# Substitutions in a minibinder against the B5 domain of phenylalanine–tRNA ligase

The target was the B5 domain of the phenylalanine–tRNA ligase beta subunit from Cupriavidus pinatubonensis: PQRRPVSLRLARAERVLGIELSSAVVADVFQRLQLPFTRSQGADGEVFEVTPPSYRFDIEIEEDLIEEVARIYGFERIAA

The starting design was a 93-residue minibinder: PSEKERERIKELVEEAKEVKKKGKENPDEFEELLDELHEKVKKNIEDKEVLAVLSRIMKRAKETFRAIGDKEKKKALIEDRVGTIIFILMGLL

Computed backbone of the complex, before any changes:
């Protein structure tokens, strides 16, 4: 069955992770993870609407997407 | 954050590193170690938004851990999920 989109607010991700994140950085993370998404402008800034593939049962809420950003972003910092 | 908050967060980072090390050495102890870490995180992290993300990560890590039968995959999960917890905690420093 088709998965419901999960929203990620860019500003909330920045606040939780304590880092500055550009839209381009977050988009790159989702592209690398093969997570289809769209972008729009919400009341408090940019919002990503992510549709997890059916095999990513672990992605259900915004906090899960923040975790994915943290995981991939942290990997890039270590690899650099 | 204040110097006291930084000290508490540094201690959490070291405890998370121990959970990662000990959990990989003995996966059967992972859930208990993670539960102990979770209680300390709840006591020492004041930012409710950060706490919500960390609590979610820990809950999902335990659920996935229980579903994995292979010990090498369990060790990889521990490395991945606790590593992410450490990264988030360090972002608070």
């Amino acid at each position: 069955p088709q998965r419901r989109p999960v929203s990620l607010r860019l500003a909330r991700a920045e606040r939780v992770l304590g880092i500055e994140l550009s839209s381009a950085v977050v988009a790159d993370v989702f592209q690398r993870l093969q997570l289809p998404f769209t972008r729009s402008q919400g009341a408090d800034g940019e919002v990503f609407e992510v549709t997890p593939p059916s095999y990513r049962f672990d992605i259900e809420i915004e906090e899960d997407l923040i975790e994915e950003v943290a995981r991939i972003y942290g990997f890039e910092r270590i690899a650099a | 954050p204040s110097e006291k908050e930084r000290e508490r967060i540094k201690e959490l980072v070291e405890e998370a590193k121990e959970v990662k090390k000990k959990g990989k050495e003995n996966p059967d102890e992972f859930e208990e170690l993670l539960d102990e870490l979770h209680e300390k995180v709840k006591k020492n992290i004041e930012d409710k938004e950060v706490l919500a993300v960390l609590s979610r990560i820990m809950k999902r890590a335990k659920e996935t851990f229980r579903a994995i039968g292979d010990k090498e995959k369990k060790k990889a999960l521990i490395e991945d999920r606790v590593g992410t917890i450490i990264f988030i905690l360090m972002g608070l420093l």

The site on the target was mostly helical. Val16, Leu17, Ile66 and Ala70 formed a nonpolar patch, Arg12 and Arg15 supplied positive charge, and an acidic stretch ran from Asp58 and Glu60 in a loop to Glu63, Asp64 and Glu67 in a helix. The binder faced this surface with helices 3 and 4.

All structures and binding outcomes here were computed from models, not measured. Each trial altered the binder and was compared with the working design, meaning the best design up to that point.

## Trial 1: Ile57Tyr

Against the starting design, Ile57Tyr was predicted to bind more weakly. Ile57, on binder helix 3, had rested against target Glu67. The variant could not be placed reliably on the target, so its contacts were unknown, though the larger ring may have been hard to accommodate. Isoleucine stayed.

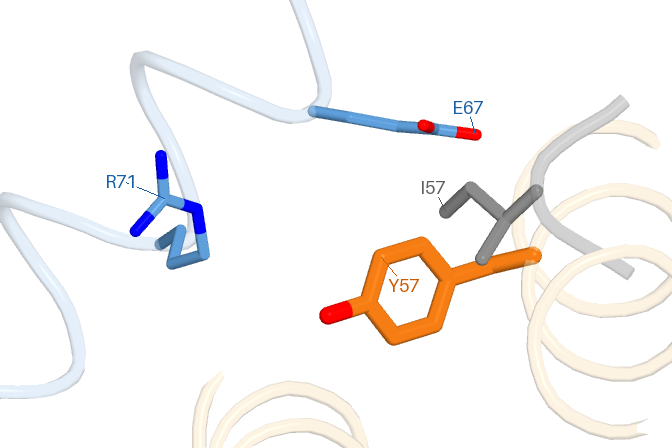
Ile57Tyr near target Glu67 and Arg71, with the old side chain in gray, the new one in orange and target residues in blue. Only one of the repeated predictions is pictured each time, with dashes for its possible hydrogen bonds; the text goes by what most predictions agree on, which may be fewer bonds.

## Trial 2: Glu49Asp

For Glu49Asp, the prediction was improved binding relative to the working design. Glu49, on binder helix 3, had formed a salt bridge with target Arg12. Aspartate lay against both Arg12 and Arg15 and paired with each. Being one methylene shorter, it probably held the same charge in a better place between the arginines. Asp49 was carried forward.

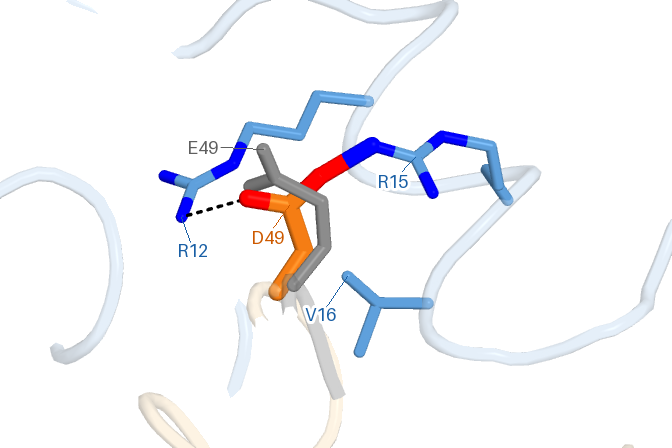
Glu49Asp with target Arg12, Arg15 and Val16.

## Trial 3: Ile88Met

Ile88Met made predicted binding weaker. At this helix 4 position, both side chains touched target Leu17 and Ala70, although binder Phe87 lost a contact with target Arg77 in the variant. A branched, fairly rigid isoleucine may have fitted the nonpolar patch better than a flexible methionine. Ile88 was retained.

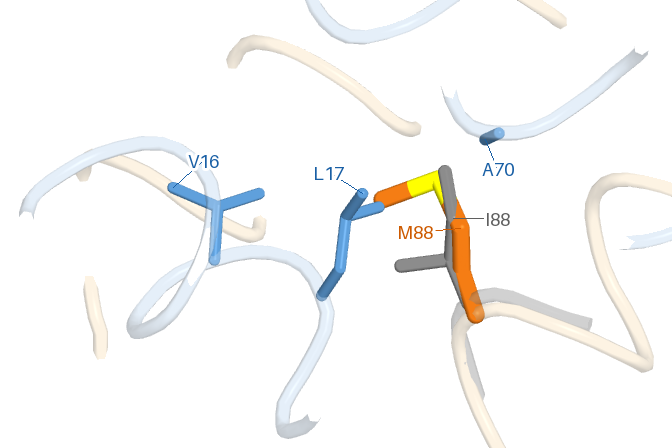
Ile88Met beside target Val16, Leu17 and Ala70.

## Trial 4: Arg56Tyr

As I read the prediction, Arg56Tyr was a large loss for binding. From binder helix 3, Arg56 had made salt bridges with target Glu60 and Asp64 while lying along Ile61 and Glu63. Tyrosine still touched the latter pair and hydrogen-bonded to Asp64, and binder Arg81 gained a salt bridge with target Glu67. These apparently could not compensate for removing a positive charge from such acidic surroundings. Arg56 stayed.

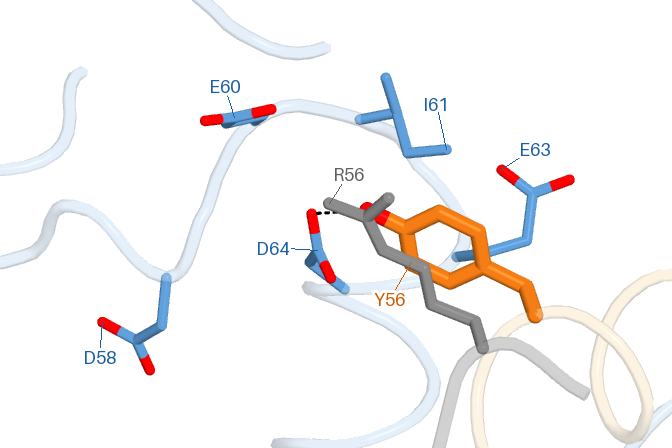
Arg56Tyr among target Asp58, Glu60, Ile61, Glu63 and Asp64.

## Trial 5: Asp49Phe

For the Asp49Phe variant, binding was expected to be weaker than the working design's. The ring still lay against target Arg12 and Arg15, but the salt bridges were gone, as was the contact between binder Phe87 and target Arg77. Aromatic rings can stack with arginine, yet charge pairing seemed to be worth more here. Aspartate was kept.

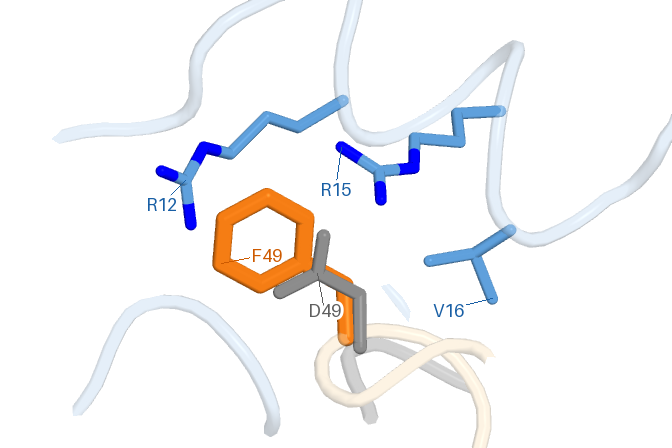
Asp49Phe with target Arg12, Arg15 and Val16.

## Trial 6: Gly91Leu

Compared with the working design, Gly91Leu produced looser modelled binding. Gly91, on binder helix 4, had only grazed target Leu17 and Gly18. Leucine made fuller contact with Leu17, while binder Phe87 lost touch with target Arg77. The added bulk may have shifted the helix where glycine had allowed a close approach. Gly91 remained.

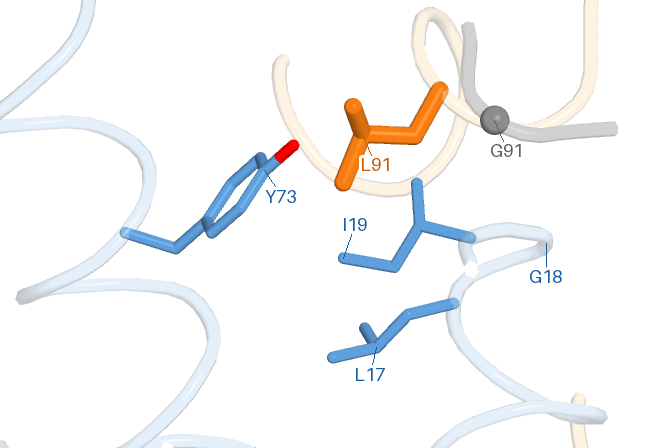
Gly91Leu near target Leu17, Gly18, Ile19 and Tyr73.

## Trial 7: Val50Glu

Set against the working design, Val50Glu was weaker in predicted binding. Both residues reached target Val16 from helix 3, so the contacts alone did not explain the result. One plausible cost was stripping water from a carboxylate beside a nonpolar side chain, with no salt bridge in return. Valine was kept.

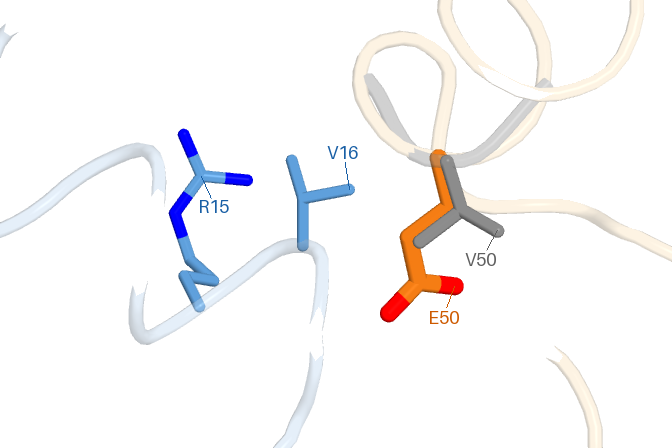
Val50Glu beside target Arg15 and Val16.

## Trial 8: Arg81Lys

The computed call on Arg81Lys was improved binding over the working design. Arg81, on binder helix 4, had paired with target Glu67 in the starting model but by now only brushed it. Lysine formed that salt bridge, although binder Asp80 lost its own with target Arg71. The shorter side chain may have presented its charge to Glu67 more readily. Lys81 joined Asp49 in the working design.

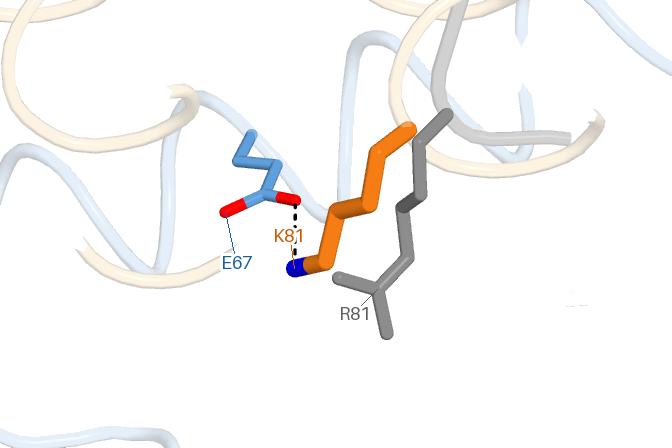
Arg81Lys with target Glu67.

## Trial 9: Phe87Leu

Phe87Leu made no appreciable difference to predicted binding. On binder helix 4, phenylalanine had covered target Ala70, Tyr73 and Gly74, whereas leucine met Gly74, Phe75 and Ile78. Binder Arg60 also stopped resting against target Asp58. One set of nonpolar contacts seemed to have been traded for another of similar value, and Phe87 was retained.

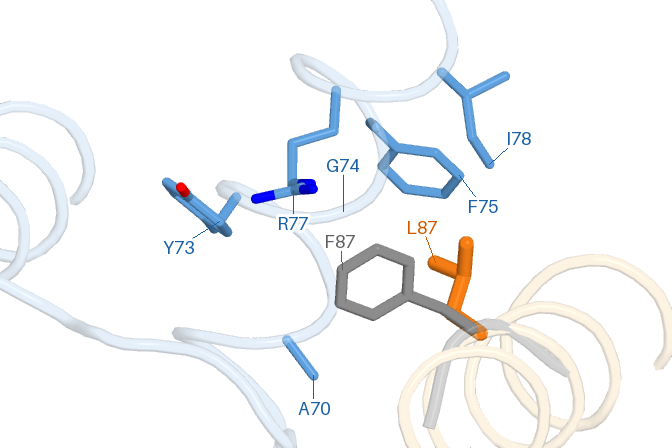
Phe87Leu among target Ala70, Tyr73, Gly74, Phe75, Arg77 and Ile78.

## Trial 10: Ala52Tyr

The way I saw it, Ala52Tyr was a predicted loss for binding. Ala52, on binder helix 3, had touched target Glu63, and tyrosine reached Ile61 as well. Binder Phe87 gained a contact with target Ile19, but binder Arg56 lost its contact with target Glu63. The ring may have crowded that arginine, so extra contact brought no benefit. Alanine stayed.

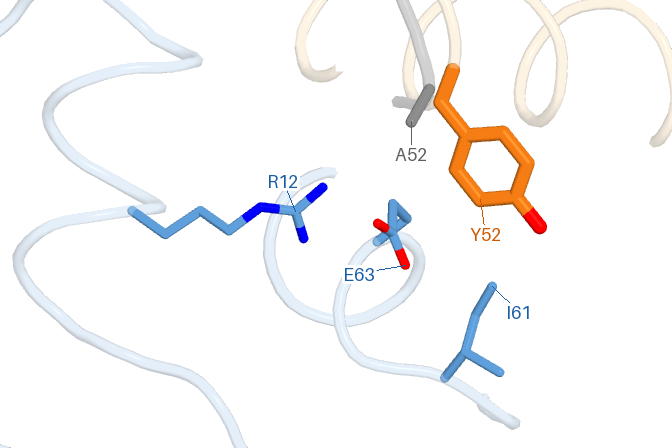
Ala52Tyr near target Arg12, Ile61 and Glu63.

## Trial 11: Ile88Gln

For the Ile88Gln variant, expected binding was far weaker than the working design's. Glutamine still touched target Leu17 but no longer Ala70, while binder Phe87 picked up target Ile19. A polar amide probably suited this nonpolar patch poorly. Together with the methionine result, this suggested that both shape and hydrophobicity mattered, and Ile88 was kept.

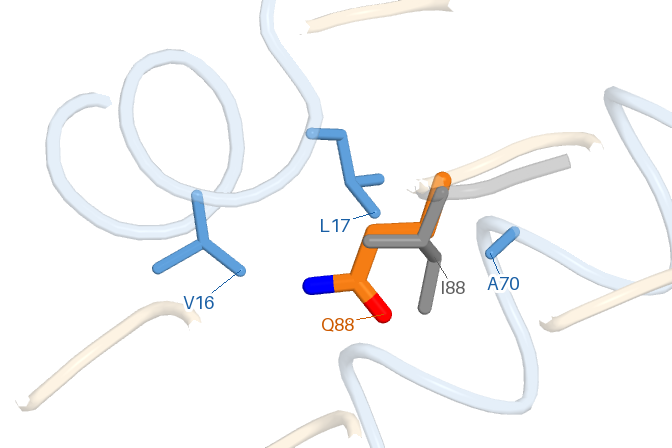
Ile88Gln beside target Val16, Leu17 and Ala70.

## Trial 12: Ile57Tyr + Arg60Tyr

Ile57Tyr + Arg60Tyr produced far looser predicted binding than the working design. On binder helix 3, Ile57 had touched target Glu67, while Arg60 had lain against target Asp58, hydrogen-bonded to its backbone and formed a salt bridge with Asp64. No dependable arrangement emerged for the variant. Added bulk and lost charge were both possible causes, but Arg60Tyr was never tried alone. Neither substitution was kept.

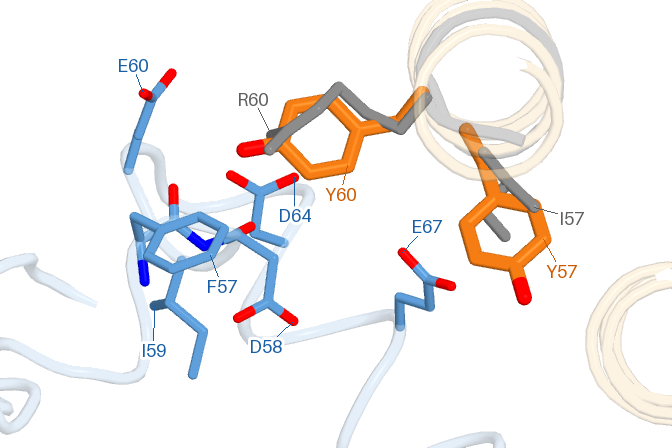
Ile57Tyr + Arg60Tyr laid onto the earlier design's pose, with target Phe57, Asp58, Ile59, Glu60, Asp64 and Glu67.

## Trial 13: Asp49Ala + Lys81Gln

Versus the working design, Asp49Ala + Lys81Gln was predicted to bind far more weakly. Binder Asp49 had paired with target Arg12 and Arg15, and binder Lys81 with target Glu67. The variant's placement was too uncertain to assign contacts, but neither neutral replacement could form a salt bridge. That likely contributed, although the two effects could not be separated. Both charged residues stayed.

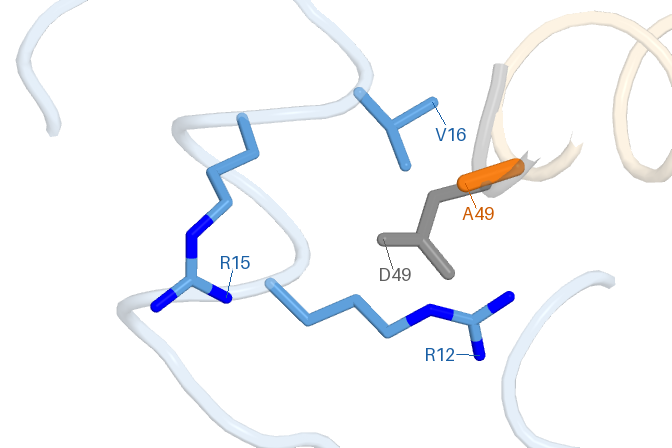
Asp49Ala with target Arg12, Arg15 and Val16.

## Trial 14: Asp49Glu

For Asp49Glu, the computed call was weakened binding relative to the working design. Glutamate kept the salt bridge to target Arg12 but touched Arg15 without pairing with it. This mirrored trial 2, now with binder Lys81 present, and supported the inference that length mattered as well as charge. Asp49 remained.

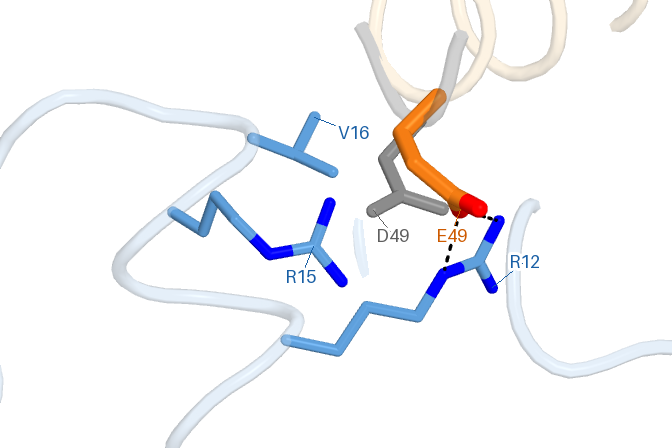
Asp49Glu beside target Arg12, Arg15 and Val16.

## Trial 15: Val50Leu + Arg56Leu

Val50Leu + Arg56Leu made modelled binding much weaker. Although larger than valine, binder Leu50 only skimmed target Val16. Binder Leu56 lay against target Ile61, Glu63 and Asp64 but lacked the arginine's salt bridges, and binder Thr84 gained a contact with target Arg71. The lost charge echoed Arg56Tyr, though Val50Leu could also have contributed. Neither was carried forward.

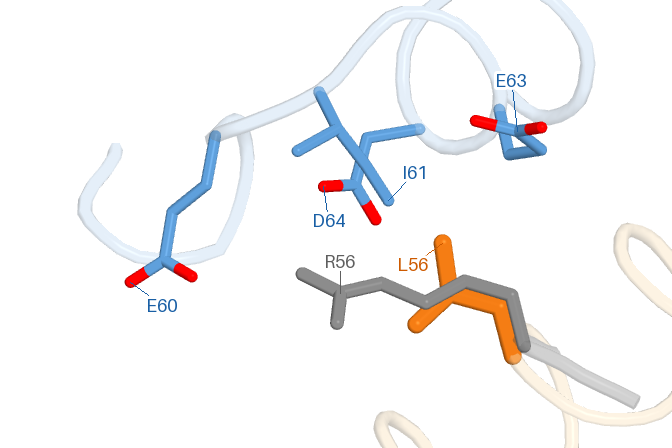
Arg56Leu among target Glu60, Ile61, Glu63 and Asp64.

## Trial 16: Glu29Ala + Leu92Gln

As I read the prediction, Glu29Ala + Leu92Gln was a gain for binding. Position 29, on binder helix 2, had no consistent target contact before or after. At the end of helix 4, Leu92 had scarcely reached target Val16, whereas glutamine hydrogen-bonded to that residue's backbone, which a leucine side chain cannot do. This bond was a plausible explanation, but neither substitution was tested alone. Both entered the working design.

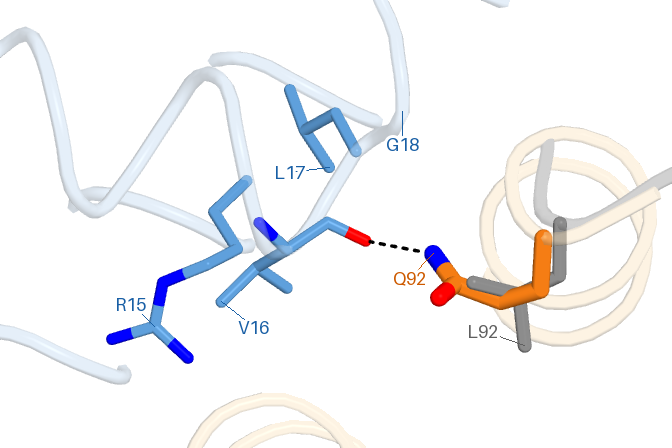
Leu92Gln near target Arg15, Val16, Leu17 and Gly18.

## Trial 17: Gln92Asn

For the Gln92Asn variant, binding was expected to be about on par with the working design's. Asparagine preserved the hydrogen bond to the backbone of target Val16, suggesting that an amide could serve here at either length. Gln92 was retained.

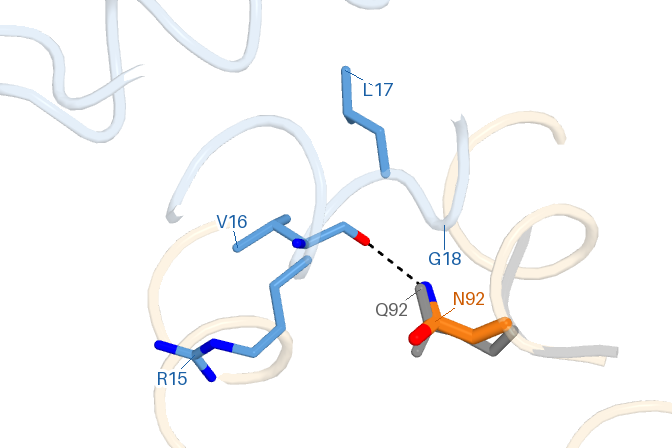
Gln92Asn near target Arg15, Val16, Leu17 and Gly18.

## Trial 18: Asp49Met + Ala52Leu

Compared with the working design, Asp49Met + Ala52Leu produced looser predicted binding. Methionine lay along target Arg12 and Arg15 without the aspartate's salt bridges. Leucine made only glancing contact with target Glu63, where alanine had rested, and binder Arg56 lost its contact with Glu63. Both the lost charge and the added bulk resembled earlier trials, but their shares were unresolved. Neither substitution was kept.

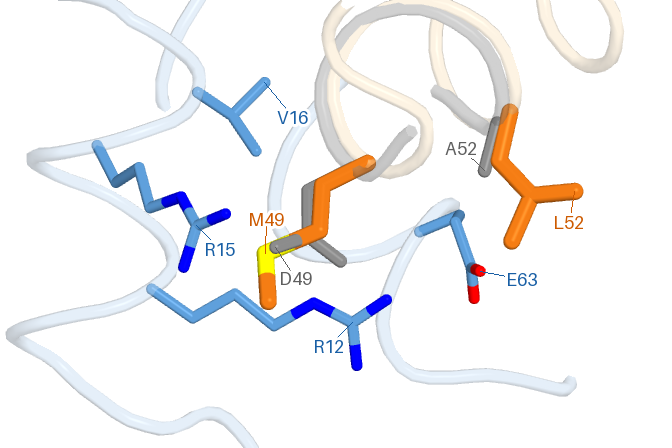
Asp49Met + Ala52Leu with target Arg12, Arg15, Val16 and Glu63.

## The final design

The best design overall carried Glu29Ala + Glu49Asp + Arg81Lys + Leu92Gln. It was predicted to bind far better than the starting design, and its interface was modelled with confidence.

Its sequence was: PSEKERERIKELVEEAKEVKKKGKENPDAFEELLDELHEKVKKNIEDKDVLAVLSRIMKRAKETFRAIGDKEKKKALIEDKVGTIIFILMGQL

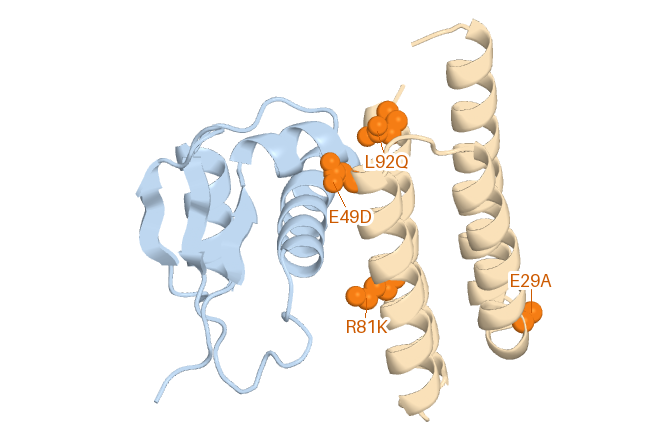
The whole final complex, with the target in pale blue, the binder in pale orange and the side chains that differ from the start as orange spheres.

## What this target wanted from a binder

The predictions favored charges matched to each part of the site. Binder Asp49, alongside Asp47, faced the target's basic Arg12–Arg15 patch, and it outperformed the longer glutamate. Across from the target's acidic stretch, binder Arg56 paired with Glu60 and Asp64, binder Arg60 with Asp64, and binder Lys81, preferred over arginine, with Glu67.

On the nonpolar patch, the models favored compact, branched binder residues: Val50 against target Val16, and Ile88 against target Leu17 and Ala70. Binder Val53 also sat there but was never varied. Binder position 87 accepted phenylalanine or leucine, and position 92 could reach the target backbone with either glutamine or asparagine.

The predictions argued against removing the charge at binder position 49 or 56, placing polar side chains at 50 or 88, or using flexible methionine at 88. They also disfavored the bulkier replacements tried for binder Ala52, Ile57 and Gly91, even where the larger side chain touched more of the target.